Biochemist: The target is a Frankia acetyltransferase, a ribosomal protein N-acetylase: MVKPTRGEIRGGVKGVEGSRMDHGGRSSAGIVAEPALRGPRLVLRPLTVAGIGALRAGRCGELESLTGTRITAAIHPPPLLDAALGPVRNRSLTESAAAGWWTWLAVERATGTAVASPGLGGPPDADGCVTFGQTTFAGHTGRGYAVESGCLLLDWAFREPRVRRALMTLPPHAGVALAVAARLGFTTIGRAEDDEVGELVLLERTCRTA

The starting antibody Fv is: VH: EVKLQQSGAELVMPGASVKMSCKASGYTSTNSLIHWVKQRPGQGLEWIGAIYLSGGDDSYNQKFKGKATLTVDESSSTAYMQLSSLTSEDSAVYYCAREFFGALYWGQGTTLTVSS VL: DIVMTQSQKFMSTSVGDRVSVTCKASQNIESYVAWYQQKPGQSPKALIYSASDRASGVPDRFTGSGSGTDFTLTISNVQSEDLAKYFCQQYYSNTRTFGGGTKLEIK

In silico complex, binder last:
């Protein structure tokens, strides 16, 4: 069994080991080993309940300790607004079978730095719907990480045959977020009124590839 | 129309504790991040902390650690703030607010008066 | 903590005028700035987020600008109902901080 030698975090799902590190990795207190989504610059892995808690609370040192990633900026979870996302309810975040349908951490391969957190609002519902949100951490904006991490996660979600549509909800004047959504294959399908935050734009992606 | 409904005004003695509530109305508010903010008469706004209605993950302003305790009742979509060891410096209006894309959407406020 | 400074505590203007409220951050906060209006006897109301994006229902005479450390809320065609205190707020860090506020008086 061969392990990485360079401090690289290896994700692990209960599974087989092989001769190269790509057969799995290891979980940590803050990261679930599988699934791991690899792009040109990024590796995405699901956060554990503890990792999500540290991210939500903005506790950078705790998230570093839990995940083994470098945190160089303020951290924030992906924005998911229940009122605009329909009847999706959080599944238990402690269930390993639900891994990947919640919050992820996007880590830049070259530096080990966490740069973004894309996420889903739970497994597909009875209508095949998932919800999607994304945050690029401060100091890492303007580098295309929102589109890259969103593409990786949405492509993964749409490989599940039960996923038929993804939804986003955005403020009507959030120009950067709307442009990112368009690049991820979302189109506006309507407007909604949230009792507390006011008017929102509802966006949908149904195409399995952006 | 106010969708965060805060509990009523409180008049308390020094040294006491008080617990105020912030109910998020609507069937779909469970992932809301609720902030608490202090405003003394004629003064600015001070952020106390925030808590998620689902799961109760929280963060605090260092100044208010030990003074404020944030909790939630997920089944009723209600956030609570307890203030302990009250002094006249704690007399203020306390707001809860829901965060959306960084902006805060405020409740009506709860006035706390700590009498001598 | 990131300090948000509104150096103008009071400003006077007339109906129909254009006025600018300024806010300076003690460090680069990119565009992680919101602006709030607090009318007498009321809770704050969101006007602007992300430095320049209007909150829902906010008239387009309210505009936000700036990035980095220097931010401006501009009210064009001031109306009598714009009498209020205006606060900036940063959400770049987890510890949110507010400016001291600028009270706008209408003459």
């Amino acid at each position: 069994m061969v392990k990485p030698t360079r401090g690289e975090i290896r994700g692990g799902v209960k599974g087989v080991e092989g001769s190269r590190m790509d057969h799995g990795g290891r979980s940590s207190a803050g990261i679930v080993a599988e699934p791991a989504l690899r792009g040109p610059r990024l590796v995405l892995r699901p956060l554990t309940v503890a990792g999500i808690g540290a991210l939500r609370a903005g506790r950078c040192g705790e998230l570093e300790s839990l995940t083994g990633t470098r945190i160089t900026a303020a951290i924030h979870p992906p924005p998911l607004l229940d009122a605009a996302l329909g009847p999706v309810r959080n599944r238990s975040l402690t269930e390993s079978a639900a891994a990947g349908w919640w919050t992820w951490l996007a880590v830049e391969r070259a530096t080990g730095t966490a740069v973004a957190s894309p996420g889903l609002g739970g497994p597909p519902d009875a209508d095949g719907c998932v919800t999607f949100g994304q945050t690029t951490f401060a100091g890492h904006t303007g580098r295309g990480y929102a589109v890259e991490s969103g593409c990786l996660l949405l492509d993964w979600a749409f490989r599940e045959p039960r996923v038929r549509r993804a939804l986003m909800t955005l403020p009507p004047h959030a120009g950067v977020a709307l442009a990112v959504a368009a690049r991820l294959g979302f189109t506006t399908i309507g407007r909604a009124e949230d009792d507390e935050v006011g008017e929102l734009v509802l966006l949908e992606r149904t195409c399995r590839t952006a | 129309e106010v969708k965060l409904q805060q509990s009523g005004a409180e008049l308390v003695m020094p040294g006491a504790s008080v617990k105020m509530s912030c109910k998020a109305s609507g069937y779909t508010s469970t992932n809301s991040l609720i902030h608490w903010v202090k405003q003394r008469p004629g003064q600015g706004l001070e952020w106390i902390g925030a808590i998620y209605l689902s799961g109760g993950d929280d963060s605090y302003n260092q100044k208010f650690k030990g003074k404020a305790t944030l909790t939630v009742d997920e089944s009723s979509s209600t956030a609570y703030m307890q203030l302990s060891s009250l002094t006249s410096e704690d007399s203020a209006v306390y707001y809860c607010a829901r965060e959306f894309f960084g902006a805060l959407y405020w409740g009506q406020g709860t006035t706390l008066t700590v009498s001598s | 903590d990131i300090v948000m400074t509104q150096s103008q505590k009071f400003m006077s203007t007339s109906v129909g005028d254009r006025v600018s409220v300024t806010c300076k951050a003690s460090q680069n906060i990119e565009s992680y700035v919101a602006w709030y209006q607090q009318k007498p006897g009321q809770s704050p109301k969101a006007l602007i987020y992300s430095a320049s994006d209007r909150a829902s229902g906010v008239p387009d005479r309210f505009t936000g600008s700036g990035s980095g450390t220097d931010f401006t809320l501009t009210i064009s065609n001031v109306q009598s109902e714009d009498l209020a205190k205006y606060f900036c707020q940063q959400y770049y860090s987890n510890t949110r901080t507010f400016g001291g506020g600028t009270k706008l008086e209408i003459k």

Structural biologist: Every structure and binding effect we discuss is computed, not measured.

Biochemist: I number each chain sequentially, marking heavy H:, light L: and the target with no prefix. The first step combines H:R98L and H:F101I. The arginine forms salt bridges with D194 and E196; the phenylalanine rests against P79, L170 and P171. Does binding rise, fall or hold?

Structural biologist: Predicted binding falls sharply. Leucine touches E196 without either salt bridge, and isoleucine reaches only P171. Lost charge pairing and lost hydrophobic coverage could both contribute. The start remains the incumbent, the design each step builds on until something beats it.

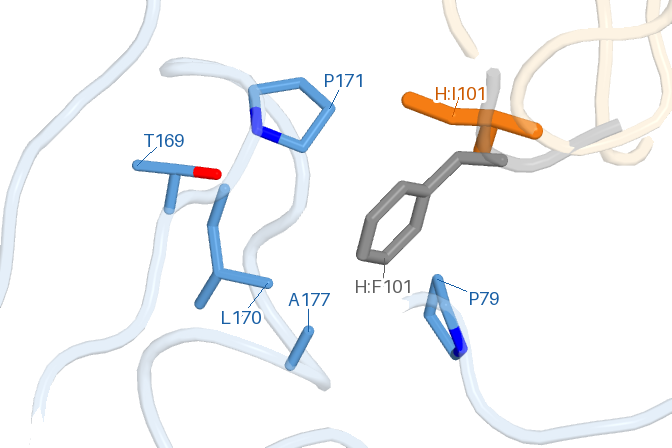
H:F101I near P79, L170 and P171, with the old side chain gray, the new one orange and target residues blue. Here and below, any dashes link polar atoms that lie close in one sampled model; a bond that most other predictions lack is treated as absent in the text.

Biochemist: H:Y52 lies against R56, and L:R54 grazes H173. How would you classify H:Y52L with L:R54Q?

Structural biologist: As strongly affinity-reducing in the prediction. No reliable binding pose emerges, so contacts cannot explain it, though losing an aromatic ring beside arginine is a plausible cost.

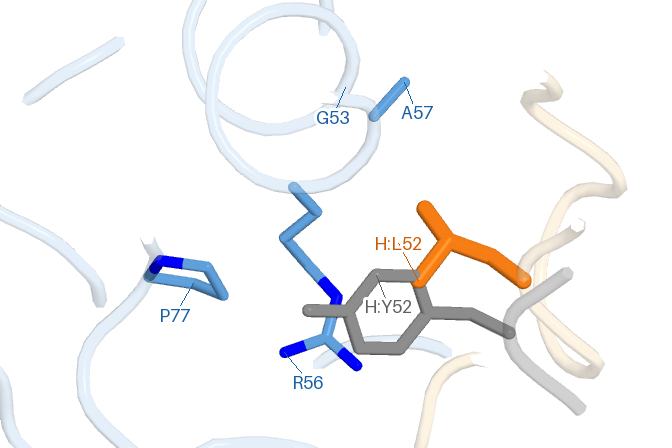
H:Y52L with target R56, A57 and P77.

Biochemist: Do L:R54G, L:Y92W and L:N94D strengthen or weaken the grip? The old residues respectively graze H173, touch A138 and hydrogen-bond to G58's backbone.

Structural biologist: Neither; the modelled grip is essentially unchanged, and the incumbent stays. Glycine still grazes H173, tryptophan keeps A138, and aspartate loses the hydrogen bond. H:F100 and H:F101 pick up L80, perhaps compensating.

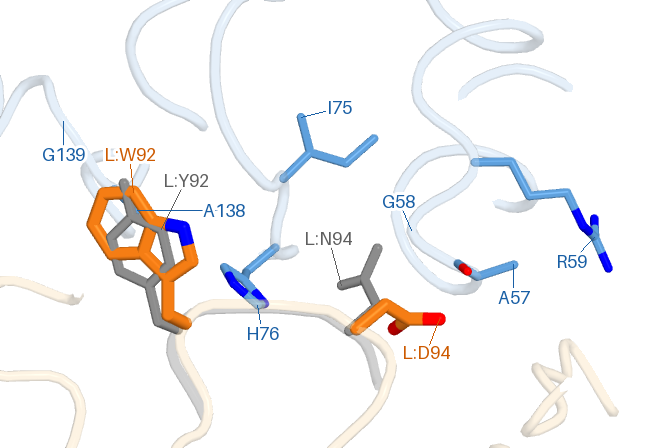
L:Y92W and L:N94D with target A57, G58 and A138.

Biochemist: H:T28 has no steady contact, while L:Y92 touches A138. What do H:T28I and L:Y92F do to binding?

Structural biologist: They raise predicted binding, and both carry forward. Isoleucine has no steady partner here, phenylalanine keeps A138, and H:F100 and H:F101 gain L80. The tyrosine hydroxyl seems dispensable, but neither mutation earns separate credit.

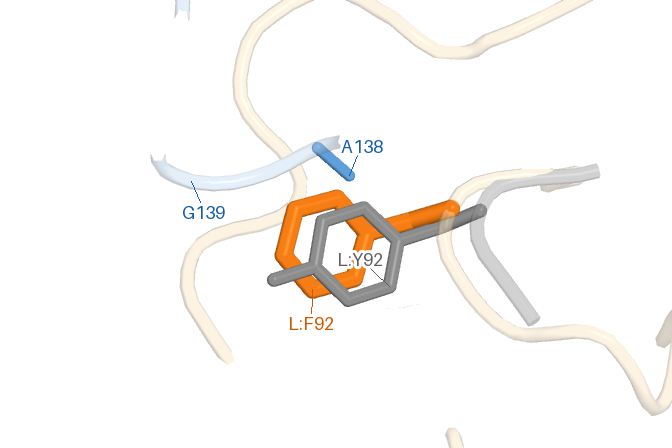
L:Y92F beside target A138 and G139.

Biochemist: H:Y105 rests on V197, and L:E30 hydrogen-bonds to T141 and G139's backbone. Is H:Y105S with L:E30T enhancing, reducing or neutral?

Structural biologist: Greatly reducing for computed affinity, with no dependable pose. Both replacements are shorter, so they may fall short of those partners.

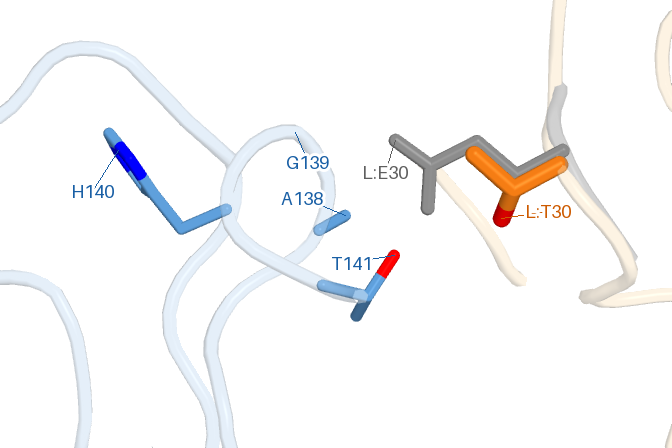
L:E30T laid onto the earlier design's pose, near G139, H140 and T141.

Biochemist: Does the grip tighten or loosen with H:Y52F and H:Y105R, which replace the tyrosines against R56 and V197?

Structural biologist: The predicted grip loosens considerably. Phenylalanine keeps R56, but arginine trades V197 for E196, bonding to its backbone. The pose shifts and the L80 contacts disappear. A charged side chain may be a poor substitute for a ring against valine.

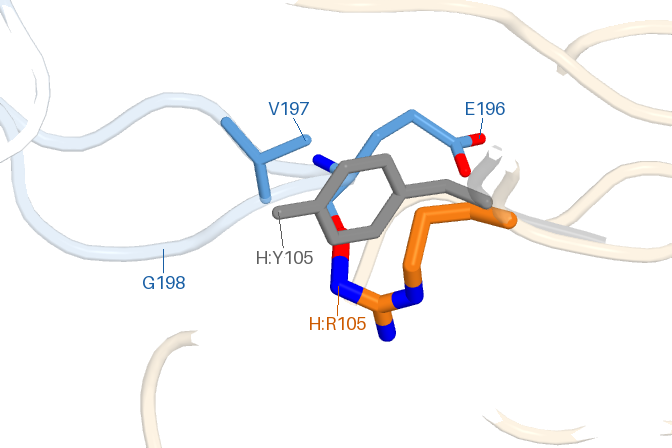
H:Y105R with target E196, V197 and G198.

Biochemist: Next come H:G102F, L:Y32F and L:N94Q. The glycine has no steady partner, the tyrosine touches A138, and the asparagine touches G58 and now bonds to I75's backbone. Is binding raised, lowered or preserved?

Structural biologist: Raised, by prediction, so all three join the incumbent. H:F102 makes no steady contact here, L:F32 adds T141, and L:Q94 keeps only G58. H:F101 exchanges L80 for A177. Broader nonpolar packing may help, but the contributions are inseparable.

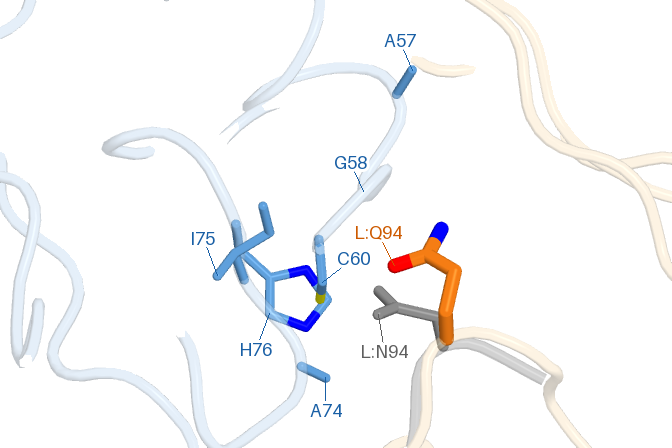
L:N94Q near target G58, A74 and I75.

Biochemist: L:E30 bonds to G139 and T141; L:S56 touches G198 and bonds to E199's backbone. How do you classify L:E30I with L:S56T?

Structural biologist: Strongly affinity-reducing, as modelled, and the pose is uncertain. Isoleucine's side chain cannot hydrogen-bond, and threonine's extra methyl might crowd the target backbone.

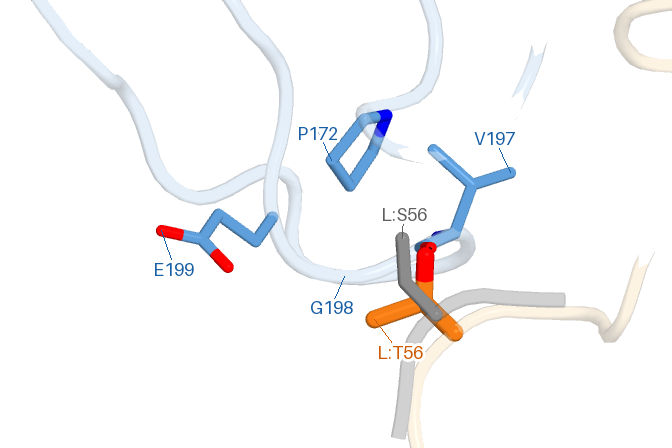
L:S56T beside target G198 and E199.

Biochemist: H:N31 touches D82 and A83, H:D58 forms a salt bridge and backbone bond with R59, and L:E30 holds G139 and T141. How does the grip respond to H:N31Y, H:D58S and L:E30D?

Structural biologist: It is predicted to weaken greatly. Tyrosine spreads across L80 through A83, but serine loses the salt bridge, and the shorter aspartate keeps G139 while missing T141. Extra packing apparently cannot offset those polar losses.

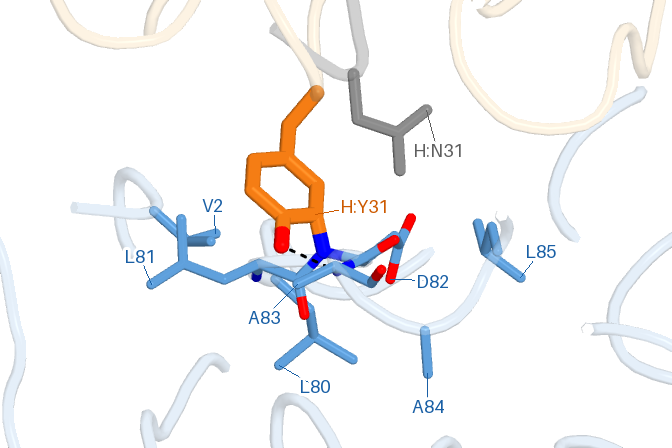
H:N31Y with target L80, L81, D82 and A83.

Biochemist: H:G55 and H:S59 only brush R89 and A57, respectively, while H:R98 pairs with E196. Do H:G55N, H:S59D and H:R98N raise or lower binding?

Structural biologist: They lower computed binding steeply, leaving no trustworthy pose. Both variants lacking H:R98 fare badly, suggesting its charge matters, though neither isolates it.

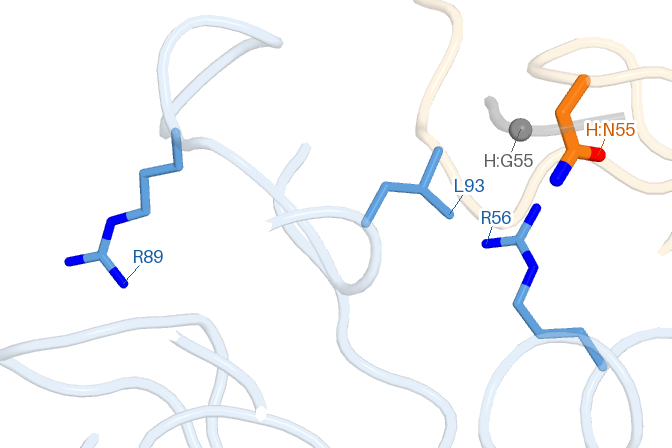
H:G55N near target R56 and R89.

Biochemist: L:F32 touches A138 and T141, and L:R54 now rests against H173. Which class fits L:F32I with L:R54Y?

Structural biologist: Neutral for predicted affinity, so neither is kept. Isoleucine retains A138 but loses T141, and tyrosine maintains H173. Both positions seem fairly tolerant.

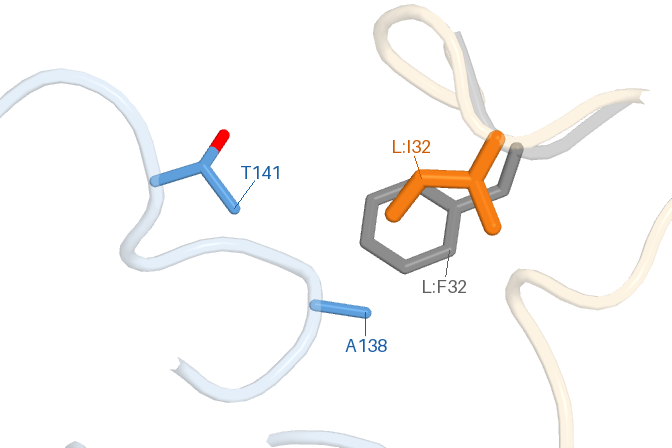
L:F32I beside target A138 and T141.

Biochemist: Do H:G55N, L:S56M and L:F92V strengthen or weaken the grip? The glycine brushes R89, the serine holds G198 and E199, and the phenylalanine covers A138.

Structural biologist: They weaken the modelled grip severely. Without a credible pose the cause stays open: glycine's flexibility, serine's hydrogen bond or the aromatic ring could each matter.

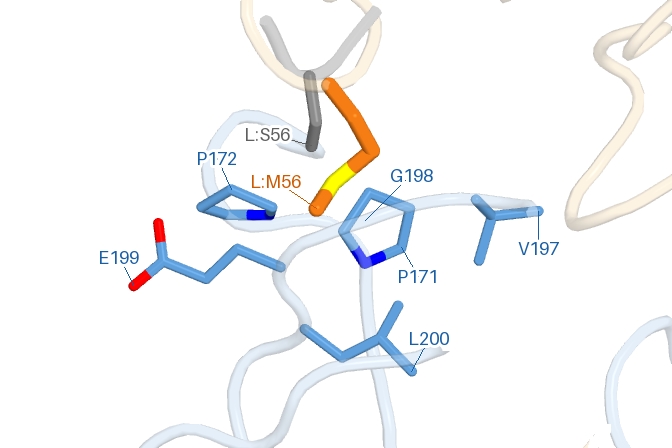
L:S56M near target G198, E199 and L200.

Biochemist: H:N31 touches D82 and A83, and H:Y52 lies against R56. Does binding rise, fall or hold with H:N31R and H:Y52W?

Structural biologist: Predicted binding rises, and both enter the incumbent. Arginine forms a salt bridge with D82. Tryptophan keeps R56, bonds to its backbone and reaches P77, while H:S54 gains a bond to R56. Complementary charge and a larger ring bearing a hydrogen-bond donor may both help.

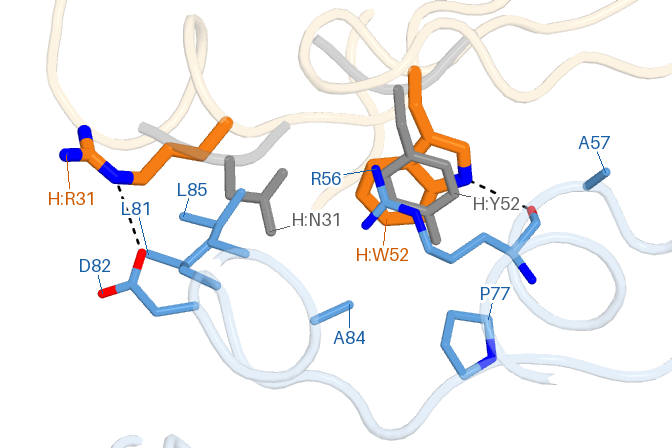
H:N31R and H:Y52W with target R56, P77 and D82.

Biochemist: H:Y27 touches L81 and bonds to D82; H:F100 covers V197 and L200. How would you classify H:Y27H with H:F100H?

Structural biologist: As heavily affinity-reducing in the prediction. H:H27 has no steady contact, and H:H100 keeps only V197. The pose shifts, and H:K3 loses its salt bridge to D195. Histidine is probably too small or polar for one or both sites.

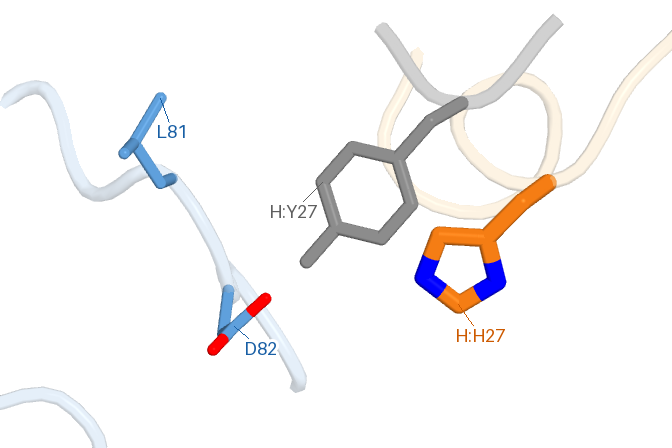
H:Y27H with target L81 and D82.

Biochemist: L:D53 touches H173 and A174 and bonds to G175's backbone; L:F92 now spans A73, A138 and G139. What happens to the grip with L:D53Q and L:F92T?

Structural biologist: The computed grip is much weaker. Glutamine merely skims its loop, threonine keeps only A138, and other light-chain contacts with P171, H173 and G58 vanish. Glutamine may be too long, or threonine too small.

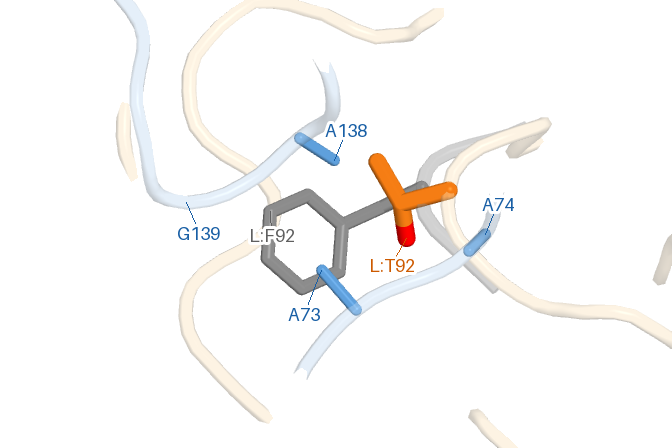
L:F92T near target A73, A138 and G139.

Biochemist: Do H:Y105H and L:F92L raise, lower or preserve binding? The tyrosine rests on V197, the phenylalanine on A73, A138 and G139.

Structural biologist: They lower predicted binding greatly. Histidine loses V197, leucine retains only A138, and L:E30 and L:F32 lose packing against T141. Hydrophobicity alone may not suffice at L:92, although the histidine confounds that reading.

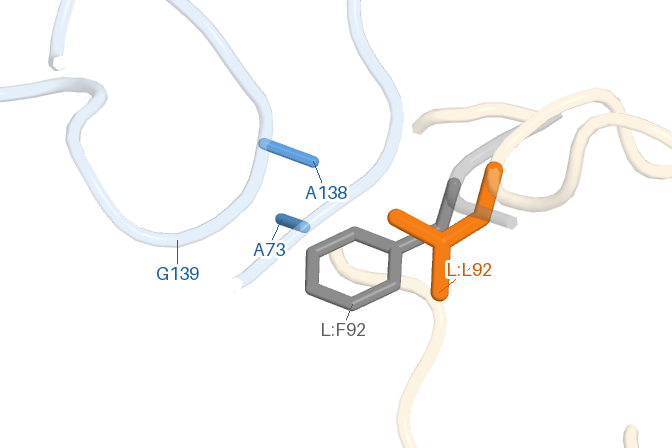
L:F92L with target A73, A138 and G139.

Biochemist: Which design comes out best overall?

Structural biologist: The one carrying H:T28I, H:N31R, H:Y52W, H:G102F, L:Y32F, L:Y92F and L:N94Q. It is predicted to bind far better than the start, with a confidently modelled interface: VH: EVKLQQSGAELVMPGASVKMSCKASGYISTRSLIHWVKQRPGQGLEWIGAIWLSGGDDSYNQKFKGKATLTVDESSSTAYMQLSSLTSEDSAVYYCAREFFFALYWGQGTTLTVSS VL: DIVMTQSQKFMSTSVGDRVSVTCKASQNIESFVAWYQQKPGQSPKALIYSASDRASGVPDRFTGSGSGTDFTLTISNVQSEDLAKYFCQQYFSQTRTFGGGTKLEIK

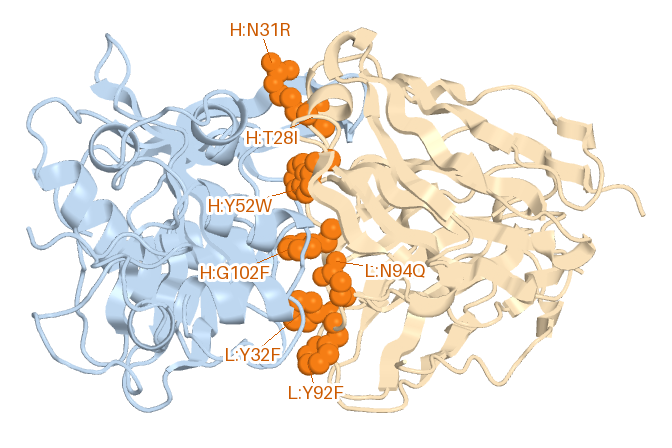
The final complex, with the target pale blue, the binder pale orange and side chains that differ from the start as orange spheres.

Biochemist: What does this target want from a binder?

Structural biologist: The predictions favor large aromatics on its nonpolar surfaces: H:W52 against R56 and P77, H:F100 and H:Y105 at V197, H:F101 among P79, L170 and P171, and L:F92 over A138. In the final model, H:I28 also reaches L81 and V197, and H:F102 meets H76.

They also favor matched charges, pairing H:R31 with D82, H:R98 with E196, H:D57 with R56 and H:D58 with R59. Loop backbones take hydrogen bonds from L:E30, L:D53 and L:S56.

They disfavor shrinking those aromatics, removing H:R98's charge, shortening L:E30 or enlarging L:S56, while L:32 and L:54 appear more forgiving. Because every step changes several residues, each positional preference remains an inference.